The target is a Lar family restriction alleviation protein from Streptomycetaceae.

Target sequence: MTRTPRPGARCPVCGLDQGFDPWGSDGLTPSFAICSCCFIEFGYEDASNAGVMTARAAWIEAGCPWRGSVSERPAAWDPQVQLIDSLKLP

Starting minibinder: QSIAEEFYEWFRKNFPDEYDDVERQIRELAEKGDEDGLNWLFQDTILMLAEKSGMNIFPMYLFVSKNGVFEYIVEQVLQ

A model of the two together, with the target as the first chain:
Amino acid sequence: MTRTPRPGARCPVCGLDQGFDPWGSDGLTPSFAICSCCFIEFGYEDASNAGVMTARAAWIEAGCPWRGSVSERPAAWDPQVQLIDSLKLP
Amino acid sequence: QSIAEEFYEWFRKNFPDEYDDVERQIRELAEKGDEDGLNWLFQDTILMLAEKSGMNIFPMYLFVSKNGVFEYIVEQVLQ
């Protein structure tokens, strides 16, 4: 059974564009990098769809914080737009 | 009546065509054992309902997630 990869180079929890594939080009090799927005580690919280949904709900309940360095935060950052755009990708 | 049941009735009453389409997809995906497909359908359904109802996706996502709403809907469809 192969893992179903997430579309594009986005964090599966908060939707932040990582600039690389968090699970590699094959979708099966976790990078173990940490998302600058929601701070999940790719390969742990997102290792199952249930884990993604749990981590996303927790992030939203905390007020959609930007947890990493402000220098990495996009200009005019909007966490709702970020998540919605990621959910609309095929 | 549970919170999940209230949302289910609201969905069916206010968006019956959309509900019928989600119901069909649940049956097809469950027949195949396609758990990833059901998870994608859950997320697509929340997005669709937020857009059509004008509600904010963030509180809807939390409400549905915390109250087991989609699991309840799947149970109703497959019983």
């Amino acid at each position: 059974m192969t893992r179903t990869p997430r579309p594009g180079a986005r964090c599966p929890v908060c939707g932040l564009d990582q600039g690389f594939d968090p699970w590699g080009s094959d979708g099966l090799t976790p990078s173990f990098a940490i998302c600058s927005c929601c701070f999940i580690e790719f390969g742990y919280e997102d290792a199952s769809n249930a884990g993604v949904m749990t981590a996303r709900a927790a992030w939203i309940e905390a007020g959609c914080p930007w947890r990493g360095s402000v220098s990495e935060r996009p200009a005019a950052w909007d966490p709702q737009v970020q998540l919605i755009d990621s959910l609309k990708l095929p | 009546q549970s919170i999940a049941e209230e949302f289910y009735e609201w969905f069916r009453k206010n968006f019956p065509d959309e509900y019928d389409d989600v119901e069909r997809q649940i049956r097809e995906l469950a027949e195949k054992g396609d758990e990833d497909g059901l998870n994608w359908l859950f997320q697509d359904t929340i997005l669709m309902l937020a857009e059509k109802s004008g509600m904010n996706i963030f509180p809807m996502y939390l409400f549905v997630s915390k109250n087991g709403v989609f699991e309840y809907i799947v149970e109703q469809v497959l019983q």

Every structure and outcome here is a model's prediction, and none has been checked by experiment.

The first variant is I57H, in helix 4 of the binder. The starting design has no reliable placement on the target, so I57 has no known partners. Introducing I57H is predicted to lower binding. The variant also fails to settle, leaving no contacts to explain the drop. The starting design remains the current lead.

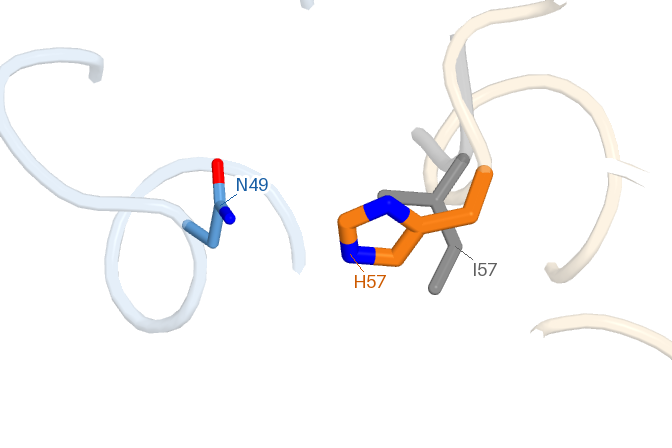
I57H near target N49, with the old binder laid onto the new pose, the old side chain gray, the new one orange and target residues blue. In every panel, a dashed line is a polar contact in that particular model; the description keeps to bonds found in a majority of the models.

L47Y+Y61E+K66N changes one position in helix 3 and two in helix 4, none with defined contacts yet. The thing to know about this set is that it weakens the predicted interaction. The placement stays uncertain, and no single mutation can be blamed.

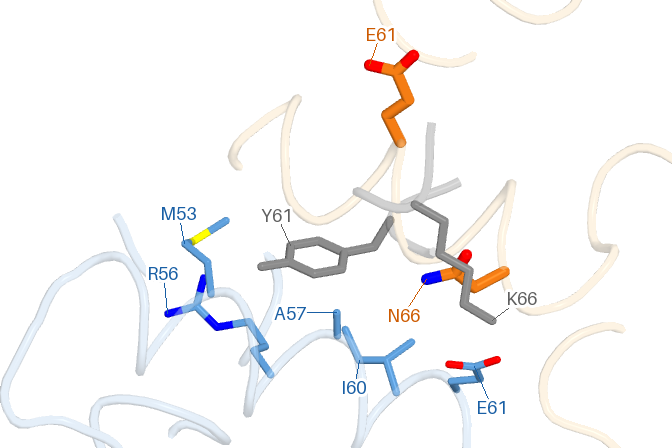
Y61E and K66N with target M53, R56, A57, I60 and E61.

L62N swaps a helix 4 leucine, also without assigned partners, for a small polar amide. The way I see it, this is a loss for predicted binding. Asparagine is less hydrophobic and less suited to helices, but without a dependable pose either explanation is a guess.

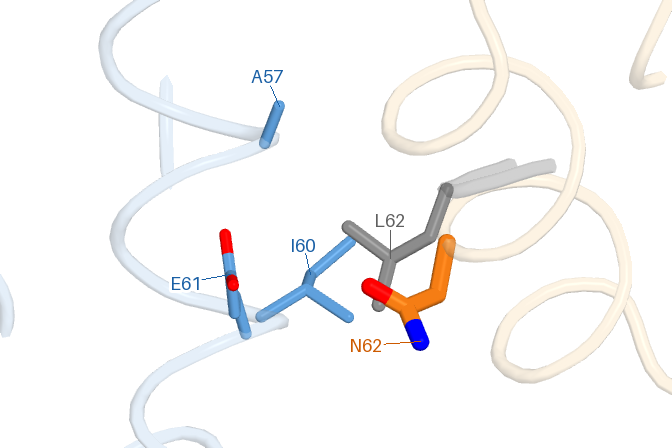
L62N with target A57, I60 and E61.

N39F puts an aromatic ring in helix 3, replacing an asparagine with no established contacts. With N39F, the binder is expected to bind far more tightly. A defined pose appears, with F39 lying against target N49, V52 and M53. The ring probably anchors the binder by covering nonpolar valine and methionine surface that a small amide cannot. This variant becomes the current lead.

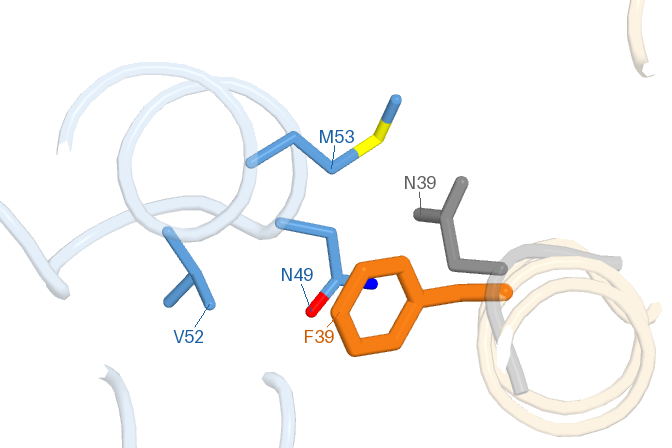
N39F with target N49, V52 and M53.

F58I alters a helix 4 ring that rests on target I60, C64, P79, Q80 and L83. The change badly hurts predicted binding. Isoleucine reaches only Q80 and L83. Binder Y61 gains a hydrogen bond to target R56, but binder N56 and I57 lose target Q80, and the salt bridge from binder E51 to target K88 breaks. A shorter, branched side chain apparently cannot span this pocket.

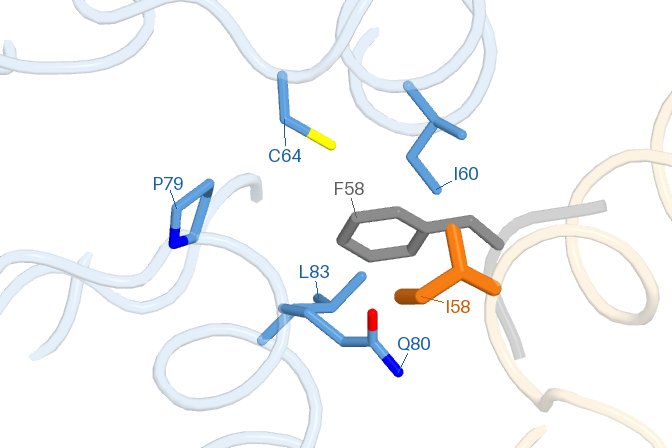
F58I with target I60, C64, P79, Q80 and L83.

Next is D36H+L62V+E71Y. In helix 3, D36 hydrogen-bonds to target T4 and N49; L62 sits against target A57, I60 and E61; and E71, in helix 5, grazes target M53. This binder is computed to bind much more weakly than the current lead. H36 keeps T4 and touches P5 but loses the bond to N49, V62 keeps the leucine's partners, and Y71 makes no lasting contact. The missing hydrogen bond may matter, though its effect is not isolated.

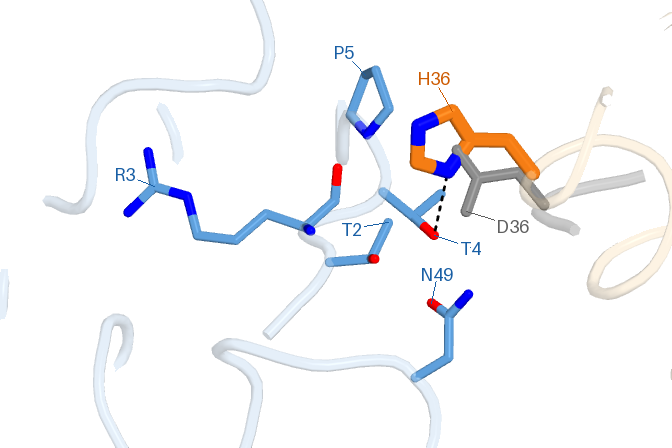
D36H with target T2, R3, T4, P5 and N49.

S65H enlarges a helix 4 serine that only brushes target M53 and A57. Introducing S65H is predicted to raise binding. Histidine settles against both residues, and binder F58 adds contact with target W59. The ring likely fills space that serine leaves empty. S65H joins N39F in the current lead.

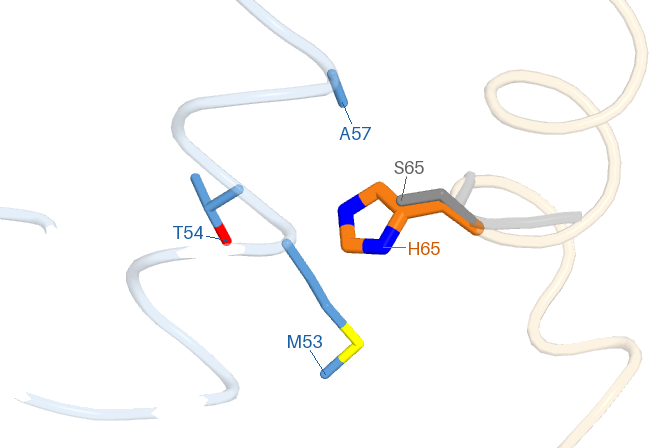
S65H with target M53, T54 and A57.

Q43Y replaces a helix 3 glutamine that hydrogen-bonds to target R56 and leans on target L87. The thing to know about Q43Y is that it greatly weakens the modelled interaction. Tyrosine keeps both contacts and adds target M53, while binder F58 loses target W59. These contacts hardly explain so large a drop, although the ring may crowd the site. Touching more of the target is not always a gain.

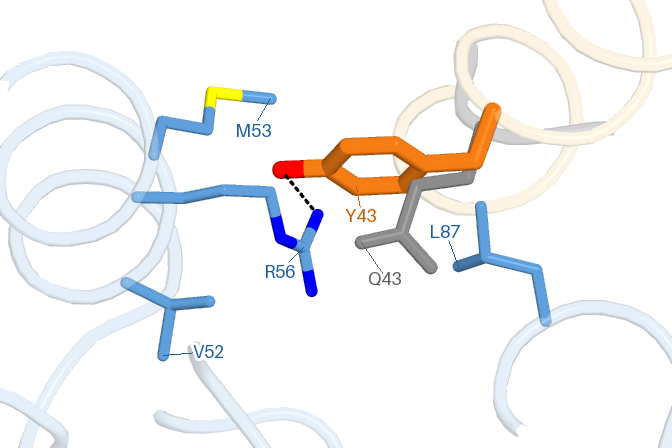
Q43Y with target V52, M53, R56 and L87.

Now consider E51P+Y61I+L62F. In helix 3, E51 pairs with target K88. Y61 hydrogen-bonds to the backbone of target M53 and lies across R56, A57 and I60, while L62 covers target A57, I60 and E61. I read this combination as a large loss for predicted binding. The salt bridge disappears, I61 retains only I60, and binder L47 leaves target I84; F62 keeps the leucine's partners. Losing tyrosine's reach and putting proline in a helix are both plausible causes.

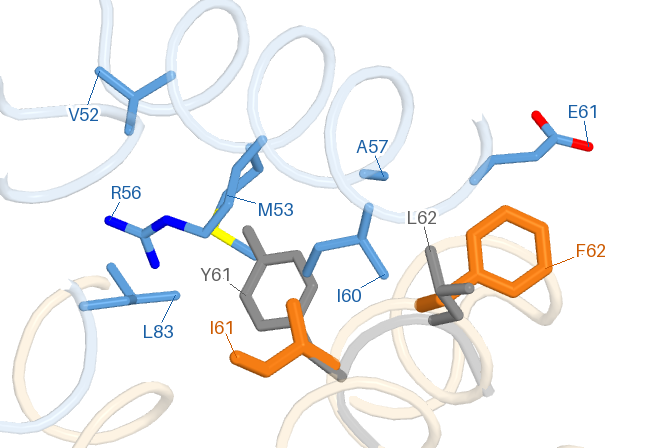
Y61I and L62F with target M53, R56, A57, I60 and E61.

E51V+H65W+K66L replaces the binder's partners for target K88 and E61, the charged E51 and K66, along with the histidine on target M53 and A57. With these mutations, the binder is expected to bind far less tightly. Both salt bridges vanish, and W65 touches only M53. Hydrophobic side chains cannot replace charge pairing, and tryptophan may fit poorly, but their shares cannot be separated.

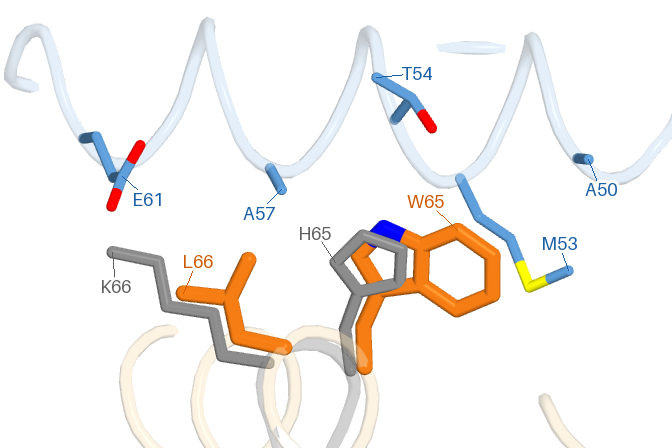
H65W and K66L with target M53, A57 and E61.

In Y8A+W40Y+Q43N, helix 1 residue Y8 has no stable target contact, helix 3 residue W40 skims target T4, P5 and R6, and Q43 engages target R56 and L87. The change helps predicted binding. A8 remains off the interface, Y40 rests on target P90 and hydrogen-bonds to its backbone, and N43 preserves the glutamine's contacts. Binder I57 trades target I84 for L83 and L87, and binder Y61 also reaches L87, although target K88 loses binder L47 and E51. Better nonpolar packing may outweigh the lost salt bridge. No mutation earns the credit alone, and all three enter the current lead.

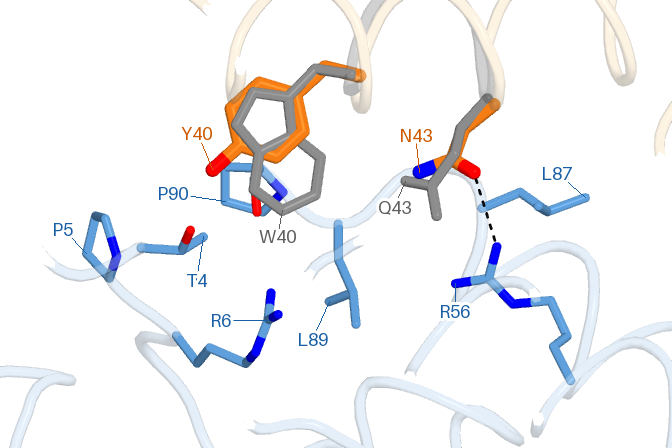
W40Y and Q43N with target T4, P5, R6, R56, L87 and P90.

D36G+F58W+L62N alters the aspartate bonded to target T4 and N49, the ring in the pocket around target I60 and L83, and the leaning of L62 on target A57, I60 and E61. This binder is predicted to bind far more weakly than the current lead. G36 loses its hydrogen bonds and N62 loses E61. W58 keeps the phenylalanine's partners, but binder N56 and I57 pull away from target Q80. The larger ring may displace its neighbours, and glycine and asparagine may also loosen their helices.

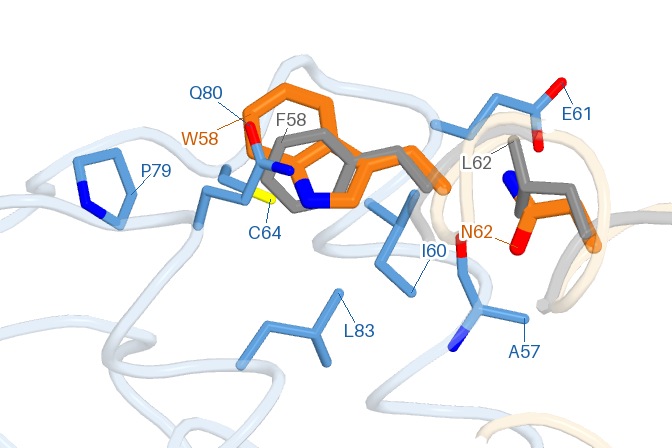
F58W and L62N with target A57, I60, E61, C64, P79, Q80 and L83.

L47W enlarges a helix 3 leucine nestled against target I84 and L87. Introducing L47W is expected to lower binding. Tryptophan keeps I84 but exchanges L87 for K88, and the hydrogen bond from binder Y40 moves from the backbone of target P90 to that of P5. Leucine seems to fit this nonpolar patch better than a bulky ring does.

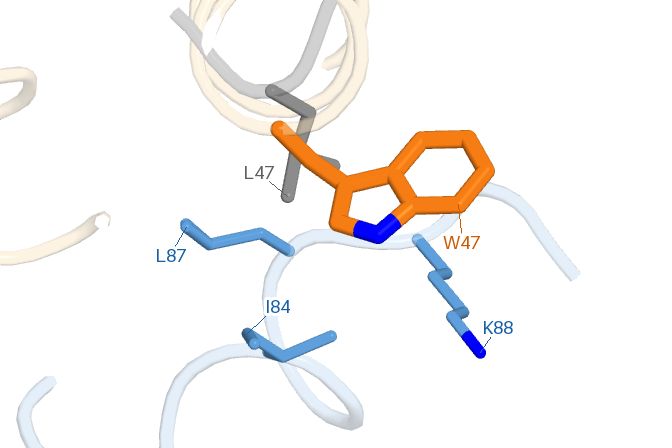
L47W with target I84, L87 and K88.

D36N+F58L+Y61R changes the aspartate at target T4 and N49, the ring in the I60 and L83 pocket, and the tyrosine stretching from target M53 to L87. The thing to know about this set is that it severely weakens the predicted interaction. The binder no longer has a reliable pose. Removing both rings probably strips away central packing, and arginine may be repelled by target R56.

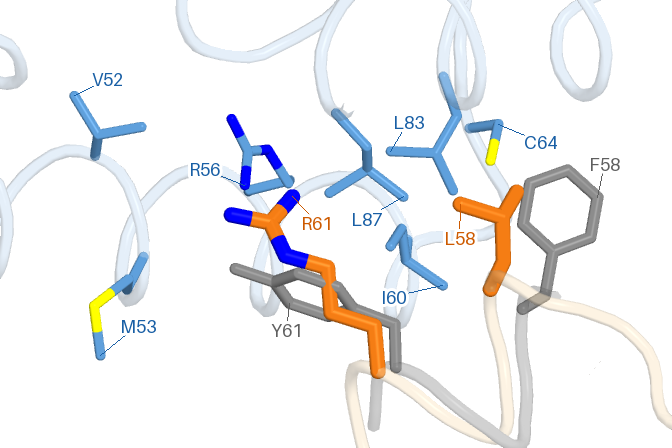
Y61R and F58L, with the variant laid onto the earlier design's pose, beside target M53, R56, I60, C64, L83 and L87.

In F39Q+N56S+H65S, F39 covers target N49, V52 and M53, the loop residue N56 hydrogen-bonds to target Q80, and H65 sits on target M53 and A57. The way I see it, this is a major loss for predicted binding. Q39 loses V52, and the serines make only glancing contact. The hydrogen bonds from binder N43 to target R56 and from binder Y61 to the target M53 backbone also go. This fits the earlier gains from rings at 39 and 65, though the blame cannot be divided.

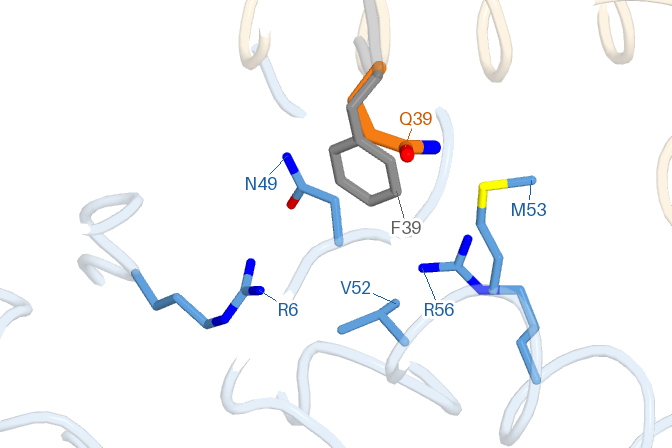
F39Q with target N49, V52, M53 and R56.

Y40F removes the hydroxyl from the tyrosine that lies on target P90 and bonds to its backbone. With Y40F, the binder is expected to bind about as tightly. The ring stays on P90, and binder Y61 gains a hydrogen bond to target R56. The hydroxyl thus appears dispensable or readily compensated. The current lead keeps Y40.

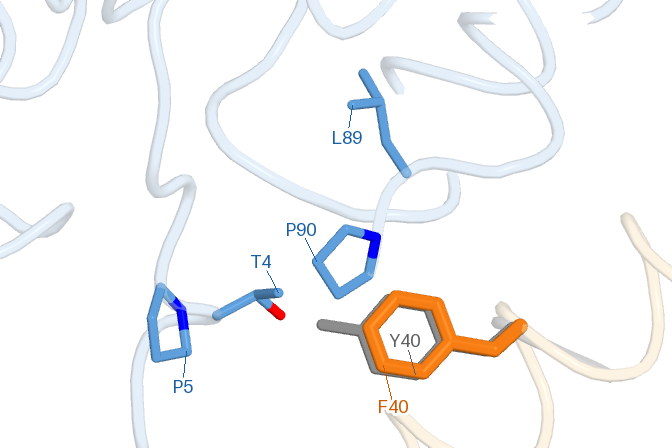
Y40F with target T4, P5, L89 and P90.

E35D shortens a helix 3 glutamate that scarcely meets target N49. The change is roughly neutral for predicted binding. Aspartate is just as peripheral, so side-chain length likely matters little here, and E35 stays.

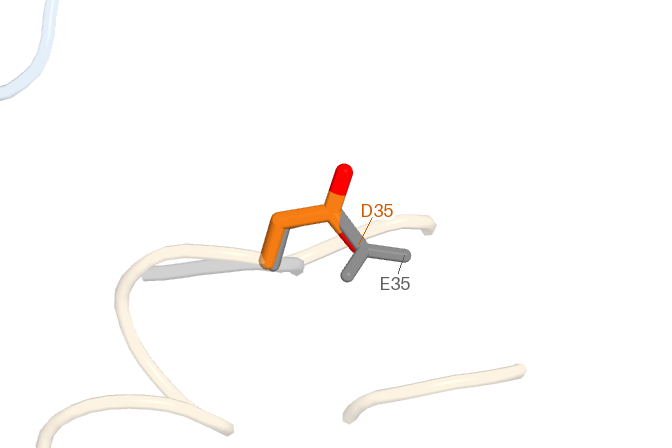
E35D, with no target residue close enough to be drawn.

E35T removes the charge from that same residue at the fringe of target N49. This binder is computed to bind about as strongly as the current lead. Threonine also just grazes N49, suggesting that the charge contributes little, and the current lead is unchanged.

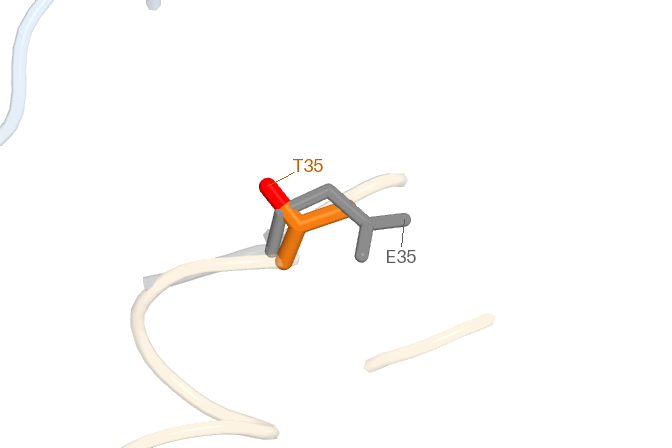
E35T, with no target residue near enough to appear.

The best design overall carries Y8A+N39F+W40Y+Q43N+S65H. It has a confidently modelled interface and is predicted to bind far better than the start.

Final sequence: QSIAEEFAEWFRKNFPDEYDDVERQIRELAEKGDEDGLFYLFNDTILMLAEKSGMNIFPMYLFVHKNGVFEYIVEQVLQ

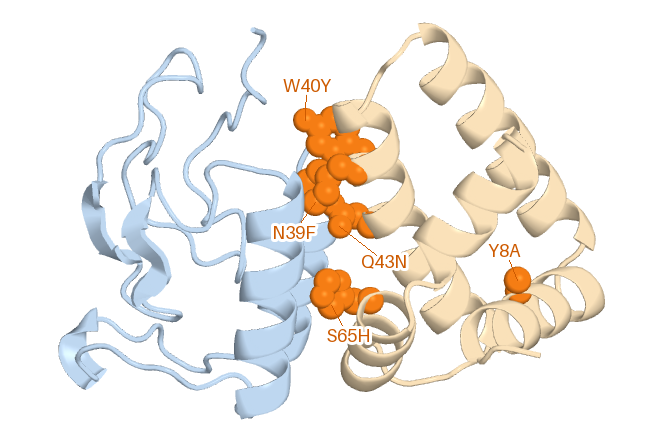
The final complex, with the target pale blue, the binder pale orange and side chains that differ from the start as orange spheres.

The predictions favor a binder that covers the target's nonpolar helical surface with well-sized side chains from helices 3 and 4. Single mutations give the clearest support: phenylalanine at 39 on target V52 and M53, phenylalanine at 58 between target I60 and L83, histidine at 65 on target M53 and A57, and leucine at 47 on target I84 and L87. Position 43 does well with a modest amide facing target R56, position 40 takes tyrosine or phenylalanine against target P90, and position 35 is tolerant.

With less direct evidence, the models also favor keeping binder F42, I57, Y61 and L62 for packing, D36 and N56 for hydrogen bonds, and K66 opposite target E61. They argue against shrinking the rings at 39, 58 and 65, placing bulky aromatics at 43 or 47, and replacing several interface residues at once without preserving their chemistry.